Scientist: The target is holo-[acyl-carrier-protein] synthase from Undibacterium.

Target sequence: MIFGIGTDIVRSARIEQALQKREGRFAEKILGPQELNAFHYRSQPHFSKAVRYLATRFAAKEALSKAMGTGFRNPLSWHGVQVLNSDNGRPIFVFGEELQAWFQSRRLSAHVTISDEHEYAVAFVVIESLDSVCQK

Starting minibinder: HSSEEERERNRELAREFEKQVQKILNVIKEDSKGESPEELDKRIAKVEKAAAEGLEIILRRIQQQ

All structures and binding outcomes here are computed predictions, not measurements.

The first round makes Glu6Trp, Asn10Ser, Glu53Arg and Gly54Arg in the binder. On the target, Glu6 grazes Met1, Asn10 hydrogen-bonds to Ile2's backbone, Glu53 pairs with Arg90, and Gly54 hardly reaches Thr113 and Val126. What happens?

Colleague: The modelled interface deteriorates. Arg54 spreads over the target's sheet, but Ser10 loses the backbone bond and Arg53 faces target Arg90 with a like charge. Those costs may outweigh the added packing, and the starting design remains the parent.

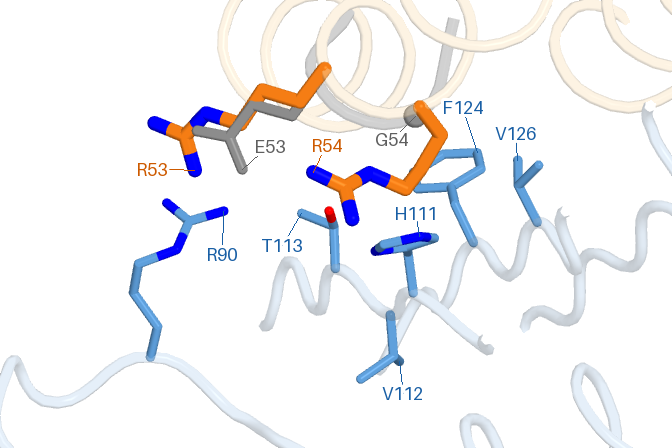
Gly54Arg and Glu53Arg near target Arg90, Thr113 and Phe124, with old side chains gray, new ones orange and target residues blue. Here and below, any dashes link polar atoms that lie close in one sampled model; the discussion ignores those that don't recur across predictions.

Scientist: What about Ser32Ala with Gly54Ile? Ser32 is a loop residue without lasting target contact, while Gly54, in the second helix, only skims the sheet.

Colleague: The modelled interface improves, making this the parent. Ile54 lies against target His111, Val112, Thr113, Phe124 and Val126, while Ala32 stays uninvolved. A hydrophobic side chain probably fills space that glycine leaves empty, though the mutations aren't tested separately.

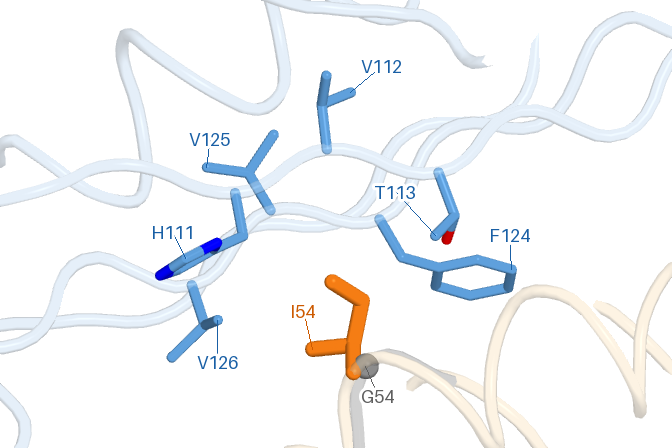
Gly54Ile beside target His111, Thr113, Phe124 and Val126.

Scientist: Next come Asn10Asp and Val47Ile. Asn10, in the first helix, bonds to target Ile2, and Val47, in the second, rests on target Val122 and Phe124.

Colleague: Both are carried forward, because the modelled interface improves. Asp10 keeps the backbone bond and adds target Met1, and Ile47 meets the same partners as valine. Aspartate may suit the target's amino terminus, or isoleucine may fit more snugly.

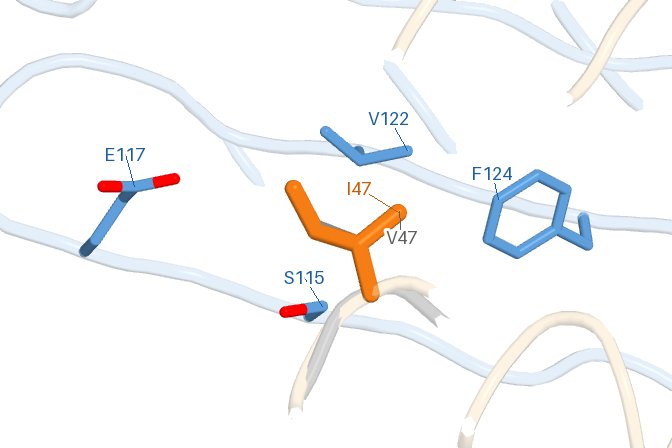
Val47Ile with target Ser115, Glu117, Val122 and Phe124.

Scientist: And Gln20Glu, Val27Ile, Asp41Gly and Arg61Ser? Gln20 hydrogen-bonds to target Thr7, Val27 touches target Ile9 and Tyr120, Asp41 has no steady partner, and Arg61 forms a salt bridge with target Glu128.

Colleague: The modelled interface holds level, so the parent stays. Glu20 loses its hydrogen bond, Ile27 keeps the same neighbours, and Ser61 trades the salt bridge for a bond to target Met1's backbone. Gains and losses may cancel.

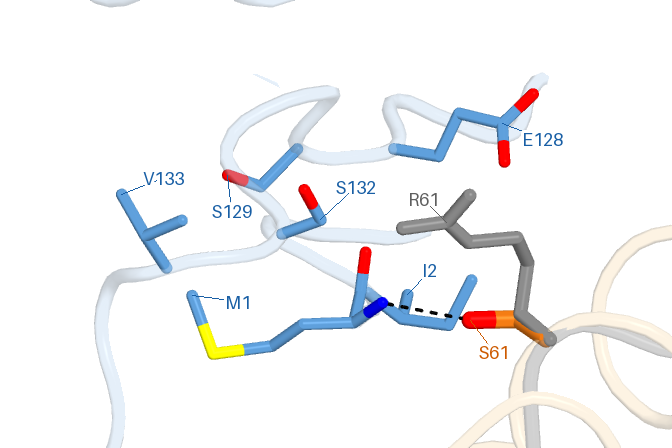
Arg61Ser near target Met1, Ile2 and Glu128.

Scientist: How do Ser2Leu, Leu13Phe, Gln20Asp and Leu25Val fare? Leu13 touches target Ile2 and Gln20 bonds to target Thr7, while the others lack stable contacts.

Colleague: They leave the modelled interface much as it is and aren't kept. Phe13 extends along the target strand from Ile2 to Ile5, and Leu2 finds target Met1. Asp20 loses the hydrogen bond, however, which may offset the extra packing.

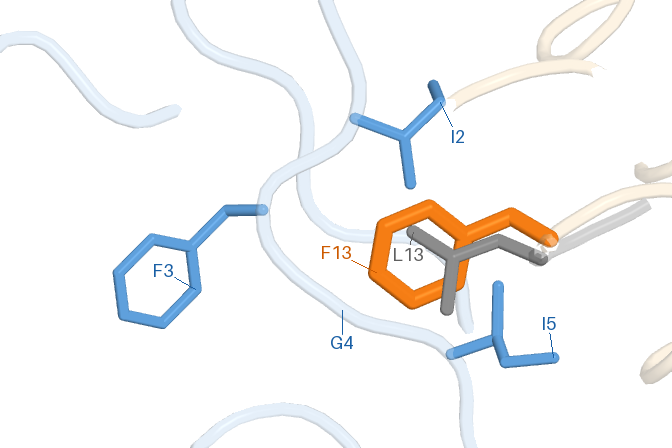
Leu13Phe alongside target Ile2, Phe3, Gly4 and Ile5.

Scientist: Take Glu16Ile and Ile24Val. Glu16 leans on target Ile5, and Ile24 sits among target Ile9, Val122 and Phe124.

Colleague: There is no real change in the modelled interface, and the parent stands. Ile16 still meets target Ile5, while the shorter Val24 lets go of target Phe124. A small hydrophobic trim at 24 seems tolerable, at least in this pairing.

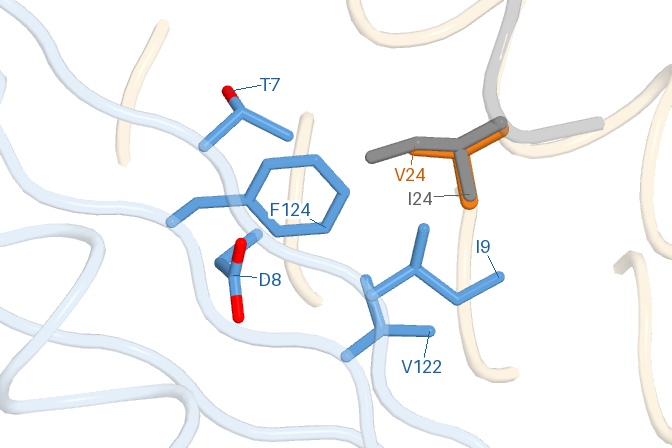
Ile24Val with target Ile9, Val122 and Phe124.

Scientist: What of Arg11Ile, Leu13Phe, Ala52Gly and Leu55Phe? Of the old residues, only Leu13 steadily touches the target, at Ile2.

Colleague: The modelled interface is about the same, so none is adopted. Phe13 again covers target Ile2 through Ile5, and the rest stay out of contact. The contacts don't explain why broader coverage brings no gain, though glycine could weaken the helix.

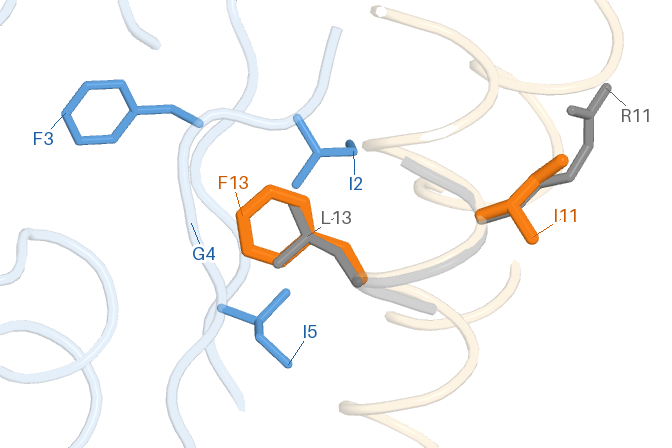
Leu13Phe and Arg11Ile, shown with target Ile2 through Ile5.

Scientist: Now Phe17Trp, Ile24Arg, Arg43Ile and Gln65Met. Phe17 contacts target Ile5, Thr7 and Phe124, and Ile24 occupies the neighbouring hydrophobic patch. Arg43 pairs with target Glu117 and Glu119, and Gln65 touches target Met1.

Colleague: The modelled interface deteriorates sharply. Trp17 keeps its partners, but Arg24, despite bonding to target Thr7, leaves target Val122 and Phe124 and approaches the target's positive Lys66. Ile43 forfeits the salt bridges and Met65 loses contact. Charge in a hydrophobic site and lost ion pairs are both plausible causes.

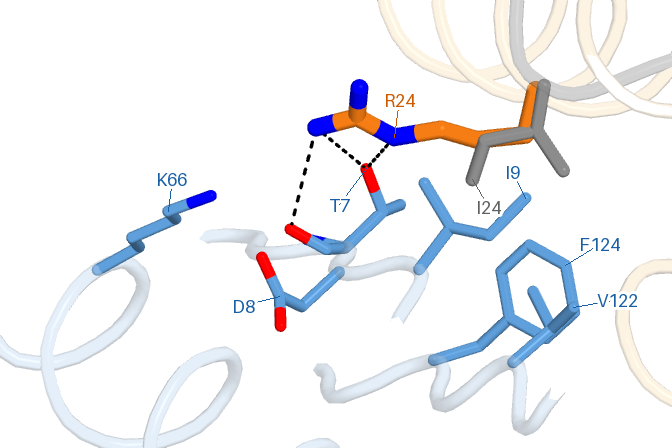
Ile24Arg among target Thr7, Ile9, Lys66 and Phe124.

Scientist: Another round combines Asp10Asn, Phe17Leu, Gln20His and Ile24Met. The old residues line the target's opening strand, at Ile2, Ile5, Thr7 and Ile9 respectively.

Colleague: Here the modelled interface deteriorates. His20 preserves the hydrogen bond and Met24 reaches further, but Leu17 loses target Ile5 and Thr7, and Asn10 loses target Met1 and the backbone bond. Removing the aromatic ring and undoing the aspartate may both contribute.

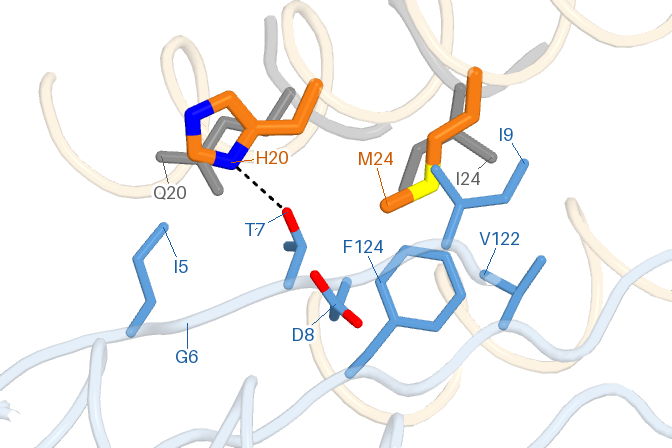
Ile24Met and Gln20His near target Thr7, Asp8, Ile9 and Val122.

Scientist: What follows from Glu16Ser and Glu53Leu? Glu16 touches target Ile5, while Glu53 touches target Thr113 and pairs with target Arg90.

Colleague: Little shifts in the modelled interface, and the parent is retained. Ser16 only brushes target Ile5, and Leu53 keeps target Thr113 without the salt bridge. That ion pair looks dispensable, perhaps because water competes for its charges.

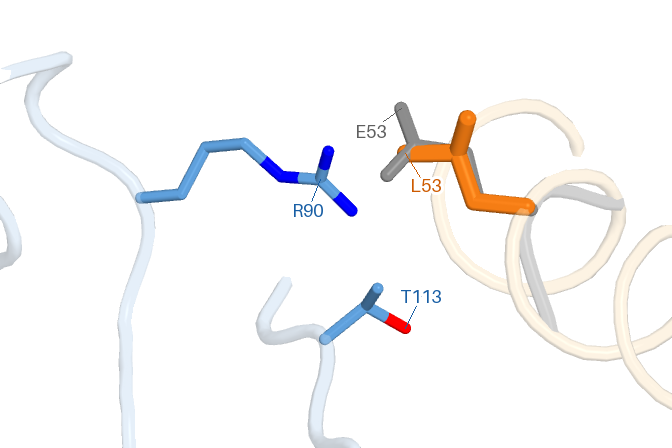
Glu53Leu beside target Arg90 and Thr113.

Scientist: Consider Asp10Met and Ile58Trp. Asp10 holds the backbone of target Ile2, and Ile58 nestles against target Ile2 and Val126.

Colleague: The modelled interface deteriorates badly. Trp58 adds target Ile5, but Met10 loses the backbone bond, and binder Arg9 loses its bonds to target Ile2 and Phe3. The larger side chains may keep the binder from settling against that strand.

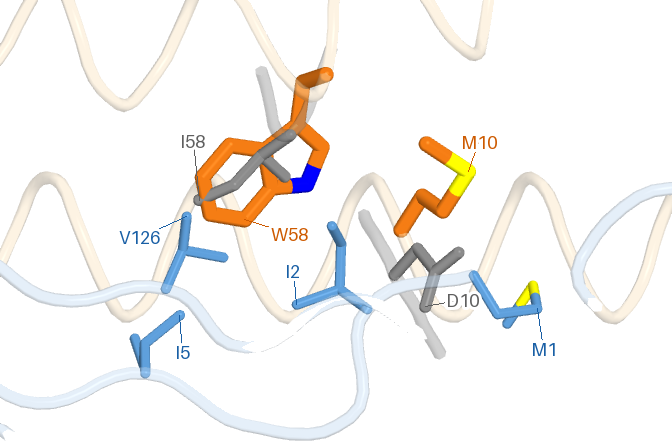
Ile58Trp and Asp10Met with target Met1, Ile2, Ile5 and Val126.

Scientist: How about Asp10Phe, Val21Trp, Ile24Tyr and Ala51Leu? Asp10 engages target Met1 and Ile2, and the others all touch target Phe124.

Colleague: That set makes the modelled interface deteriorate greatly. Phe10 and Trp21 have no lasting target contact, and Tyr24 bonds to target Thr7 and Asp8 but leaves target Phe124, which Leu51 still touches. Crowding around that ring is a likely cost, along with the lost hold at position 10.

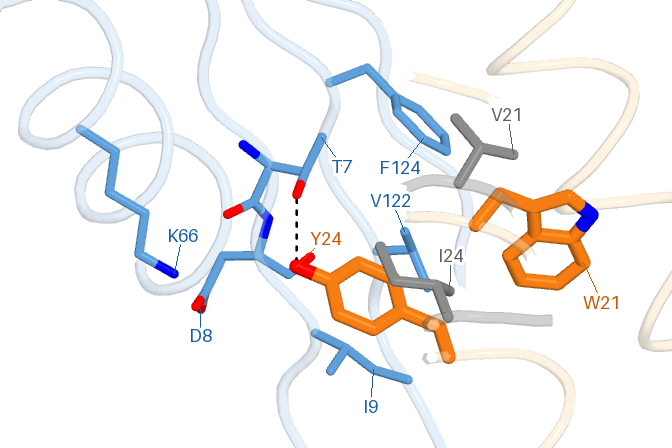
Ile24Tyr and Val21Trp near target Thr7, Asp8 and Phe124.

Scientist: And Phe17Leu with Ala50Val? Phe17 spans target Ile5, Thr7 and Phe124. Ala50 touches that same ring and has a backbone hydrogen bond with target Thr113.

Colleague: The modelled interface deteriorates. Val50 keeps its contacts and adds target Ile114, whereas Leu17 retains only target Ile5. Both rounds containing Leu17 lose ground, suggesting that phenylalanine's reach matters, though neither isolates it.

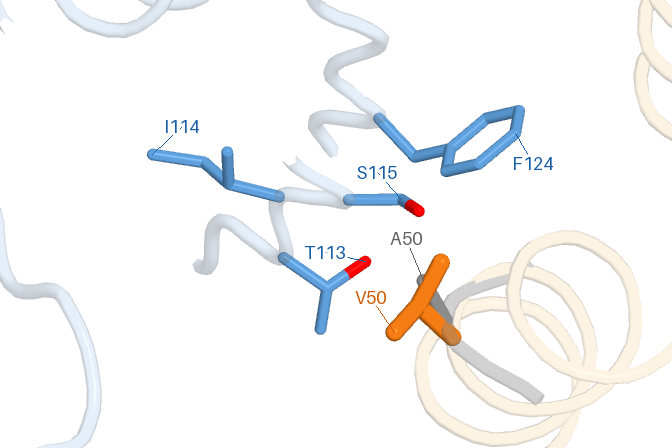
Ala50Val beside target Thr113, Ile114 and Phe124.

Scientist: Next are Asp10Thr and Gln65Asn. Both old residues touch target Met1, and Asp10 also bonds to target Ile2.

Colleague: The modelled interface is essentially unchanged, and the parent carries on. Thr10 scarcely reaches target Ile2 and Asn65 disengages, while binder Ile58 picks up target Ile5. The backbone bond therefore seems expendable here, with a small residue at 10.

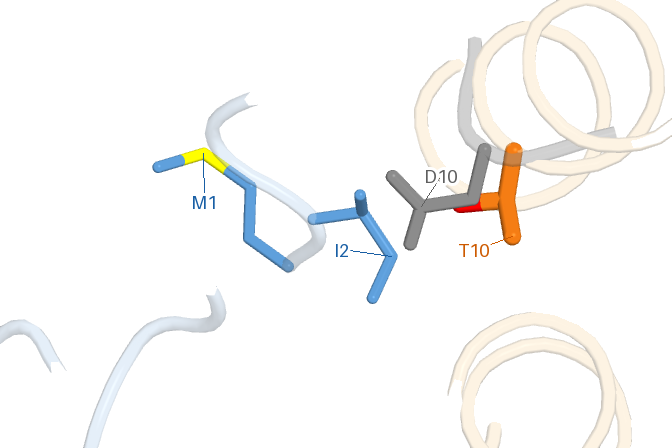
Asp10Thr with target Met1 and Ile2.

Scientist: What do Glu6Tyr, Glu16Trp, Arg43Ala and Ala50Leu do? On the target, Glu6 touches Met1, Glu16 touches Ile5, Arg43 pairs with Glu117 and Glu119, and Ala50 meets Thr113 and Phe124.

Colleague: The modelled interface comes out about even, so they are dropped. Tyr6 adds target Val133, Trp16 stays on target Ile5, and Leu50 covers target Thr113 through Ser115. This packing may compensate for the lost salt bridges at 43 and backbone bond at 50.

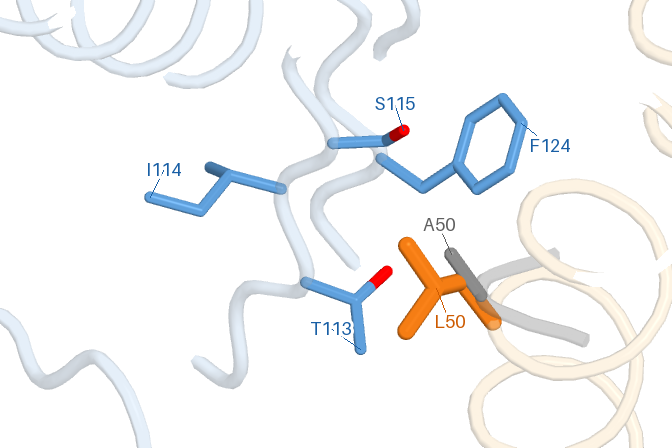
Ala50Leu near target Thr113, Ile114, Ser115 and Phe124.

Scientist: Then Asp10Tyr and Val21Ala, where Asp10 bonds to target Ile2 and Val21 rests against target Phe124?

Colleague: The modelled interface deteriorates by a wide margin. Both new residues still touch those partners, but binder positions 9 and 10 lose their bonds to the target backbone. A bulky residue at 10 may disturb that region, and alanine probably covers the target's ring less well.

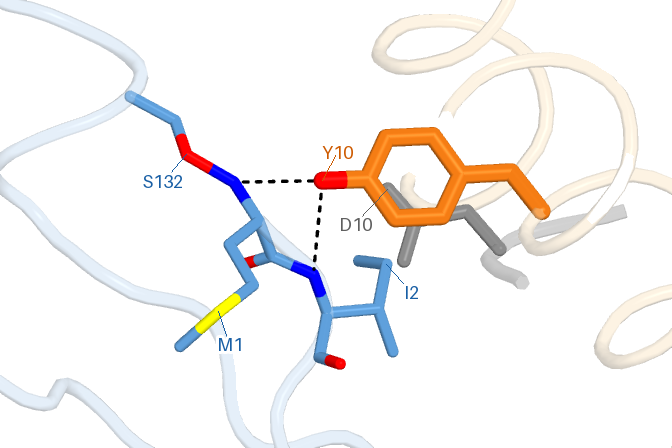
Asp10Tyr with target Met1, Ile2 and Ser132.

Scientist: Suppose the pair is Asp10Gln and Ala51Asp. Asp10 sits at target Met1 and Ile2, and Ala51 lies against target Phe124.

Colleague: Then the modelled interface deteriorates steeply. Gln10 preserves the contacts, including the backbone bond, while Asp51 puts a carboxylate against the target's aromatic ring. Burying that charge is a likely penalty, though glutamine's extra length could also matter.

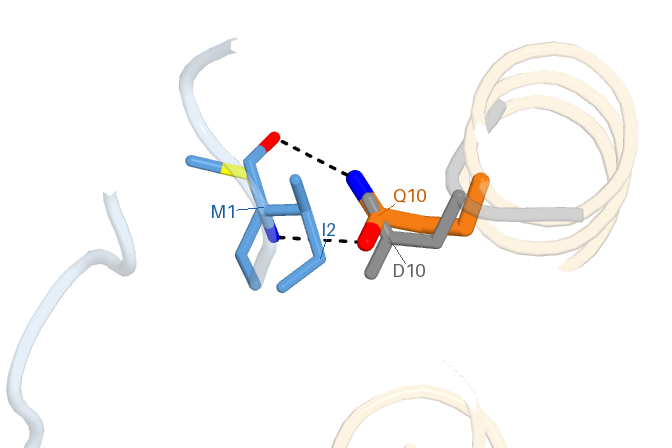
Asp10Gln beside target Met1 and Ile2.

Scientist: What about Glu6Gln and Lys46Ser? Glu6 contacts target Met1, and Lys46 hydrogen-bonds to the backbone of target Asp116.

Colleague: The modelled interface stays roughly level, leaving the parent in place. Gln6 keeps its contact and Ser46 bonds to target Ser115 and Glu117, while binder Arg9 loses its backbone bonds. One set of polar contacts may simply replace another.

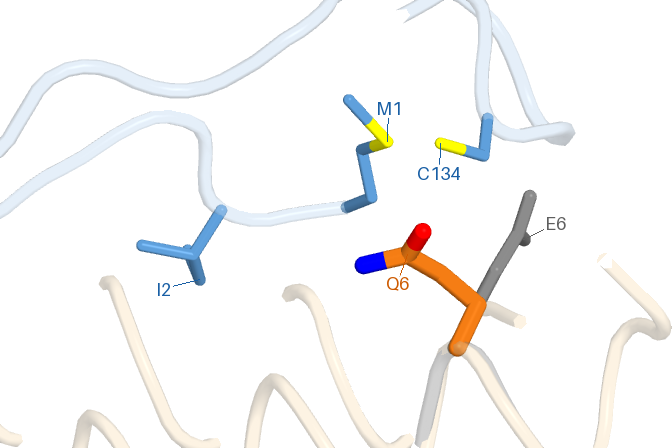
Glu6Gln near target Met1, Ile2 and Cys134.

Scientist: How do Leu13Phe, Glu35Val, Lys42Arg and Arg61Ser fare? Leu13 touches target Ile2, Arg61 pairs with target Glu128, and Glu35 and Lys42 have no steady partners.

Colleague: With these the modelled interface improves, and all are kept. Phe13 covers target Ile2 through Ile5, Arg42 forms a salt bridge with target Glu117, Ser61 bonds to target Met1's backbone, and Val35 stays clear. Phe13 and Ser61 each appear in earlier neutral rounds, so the gain may come from combining them or from the new ion pair.

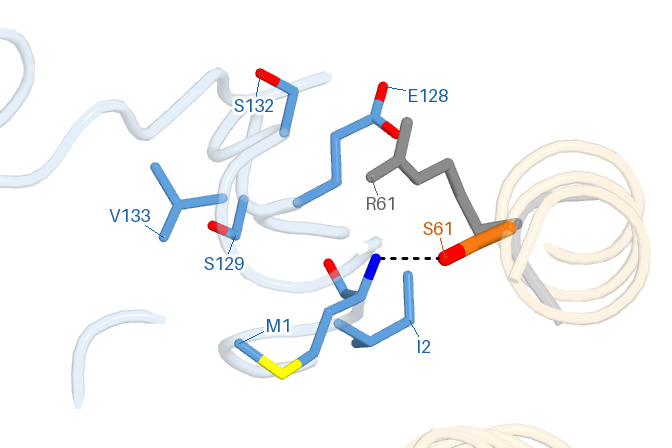
Arg61Ser with target Met1, Ile2, Glu128 and Ser129.

Scientist: Which design is best overall?

Colleague: That one, carrying Asn10Asp, Leu13Phe, Ser32Ala, Glu35Val, Lys42Arg, Val47Ile, Gly54Ile and Arg61Ser. Its modelled interface is confidently predicted and improves greatly on the start.

Final sequence: HSSEEERERDREFAREFEKQVQKILNVIKEDAKGVSPEELDRRIAKIEKAAAEILEIILRSIQQQ

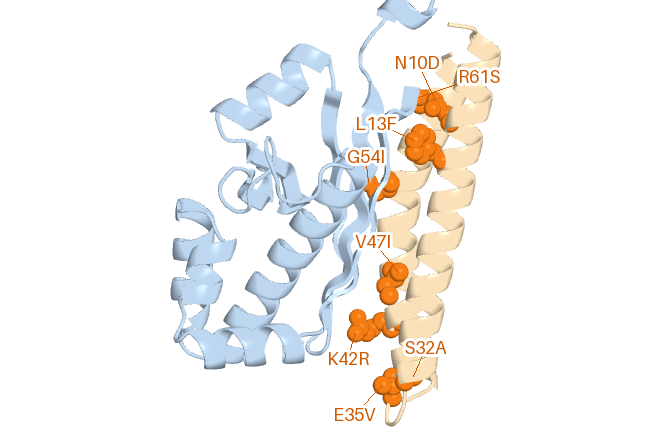
The whole final complex, with the target pale blue, the binder pale orange and side chains that differ from the start as orange spheres.

Scientist: So what does this target want from a binder?

Colleague: The predictions favor two helices laying well-fitted hydrophobic side chains across the target's sheet, around Phe124. On the binder, that means an aromatic Phe17, branched Val21, Ile24, Ile47, Ile54 and Ile58, and a small Ala51. Near the target's amino terminus they favor a short polar residue at binder position 10, such as aspartate, accompanied by Phe13 and Ser61. Positive binder residues at 42 and 43 suit target Glu117 and Glu119, although individual salt bridges often look replaceable, and binder positions 6 and 16 accept varied side chains.

The predictions disfavor charge at binder positions 24 and 51, long or bulky residues at 10, leucine at 17, large rings at 21, 24 or 58, and a positive residue facing target Arg90. Each of those warnings is an inference from mutations made in combination.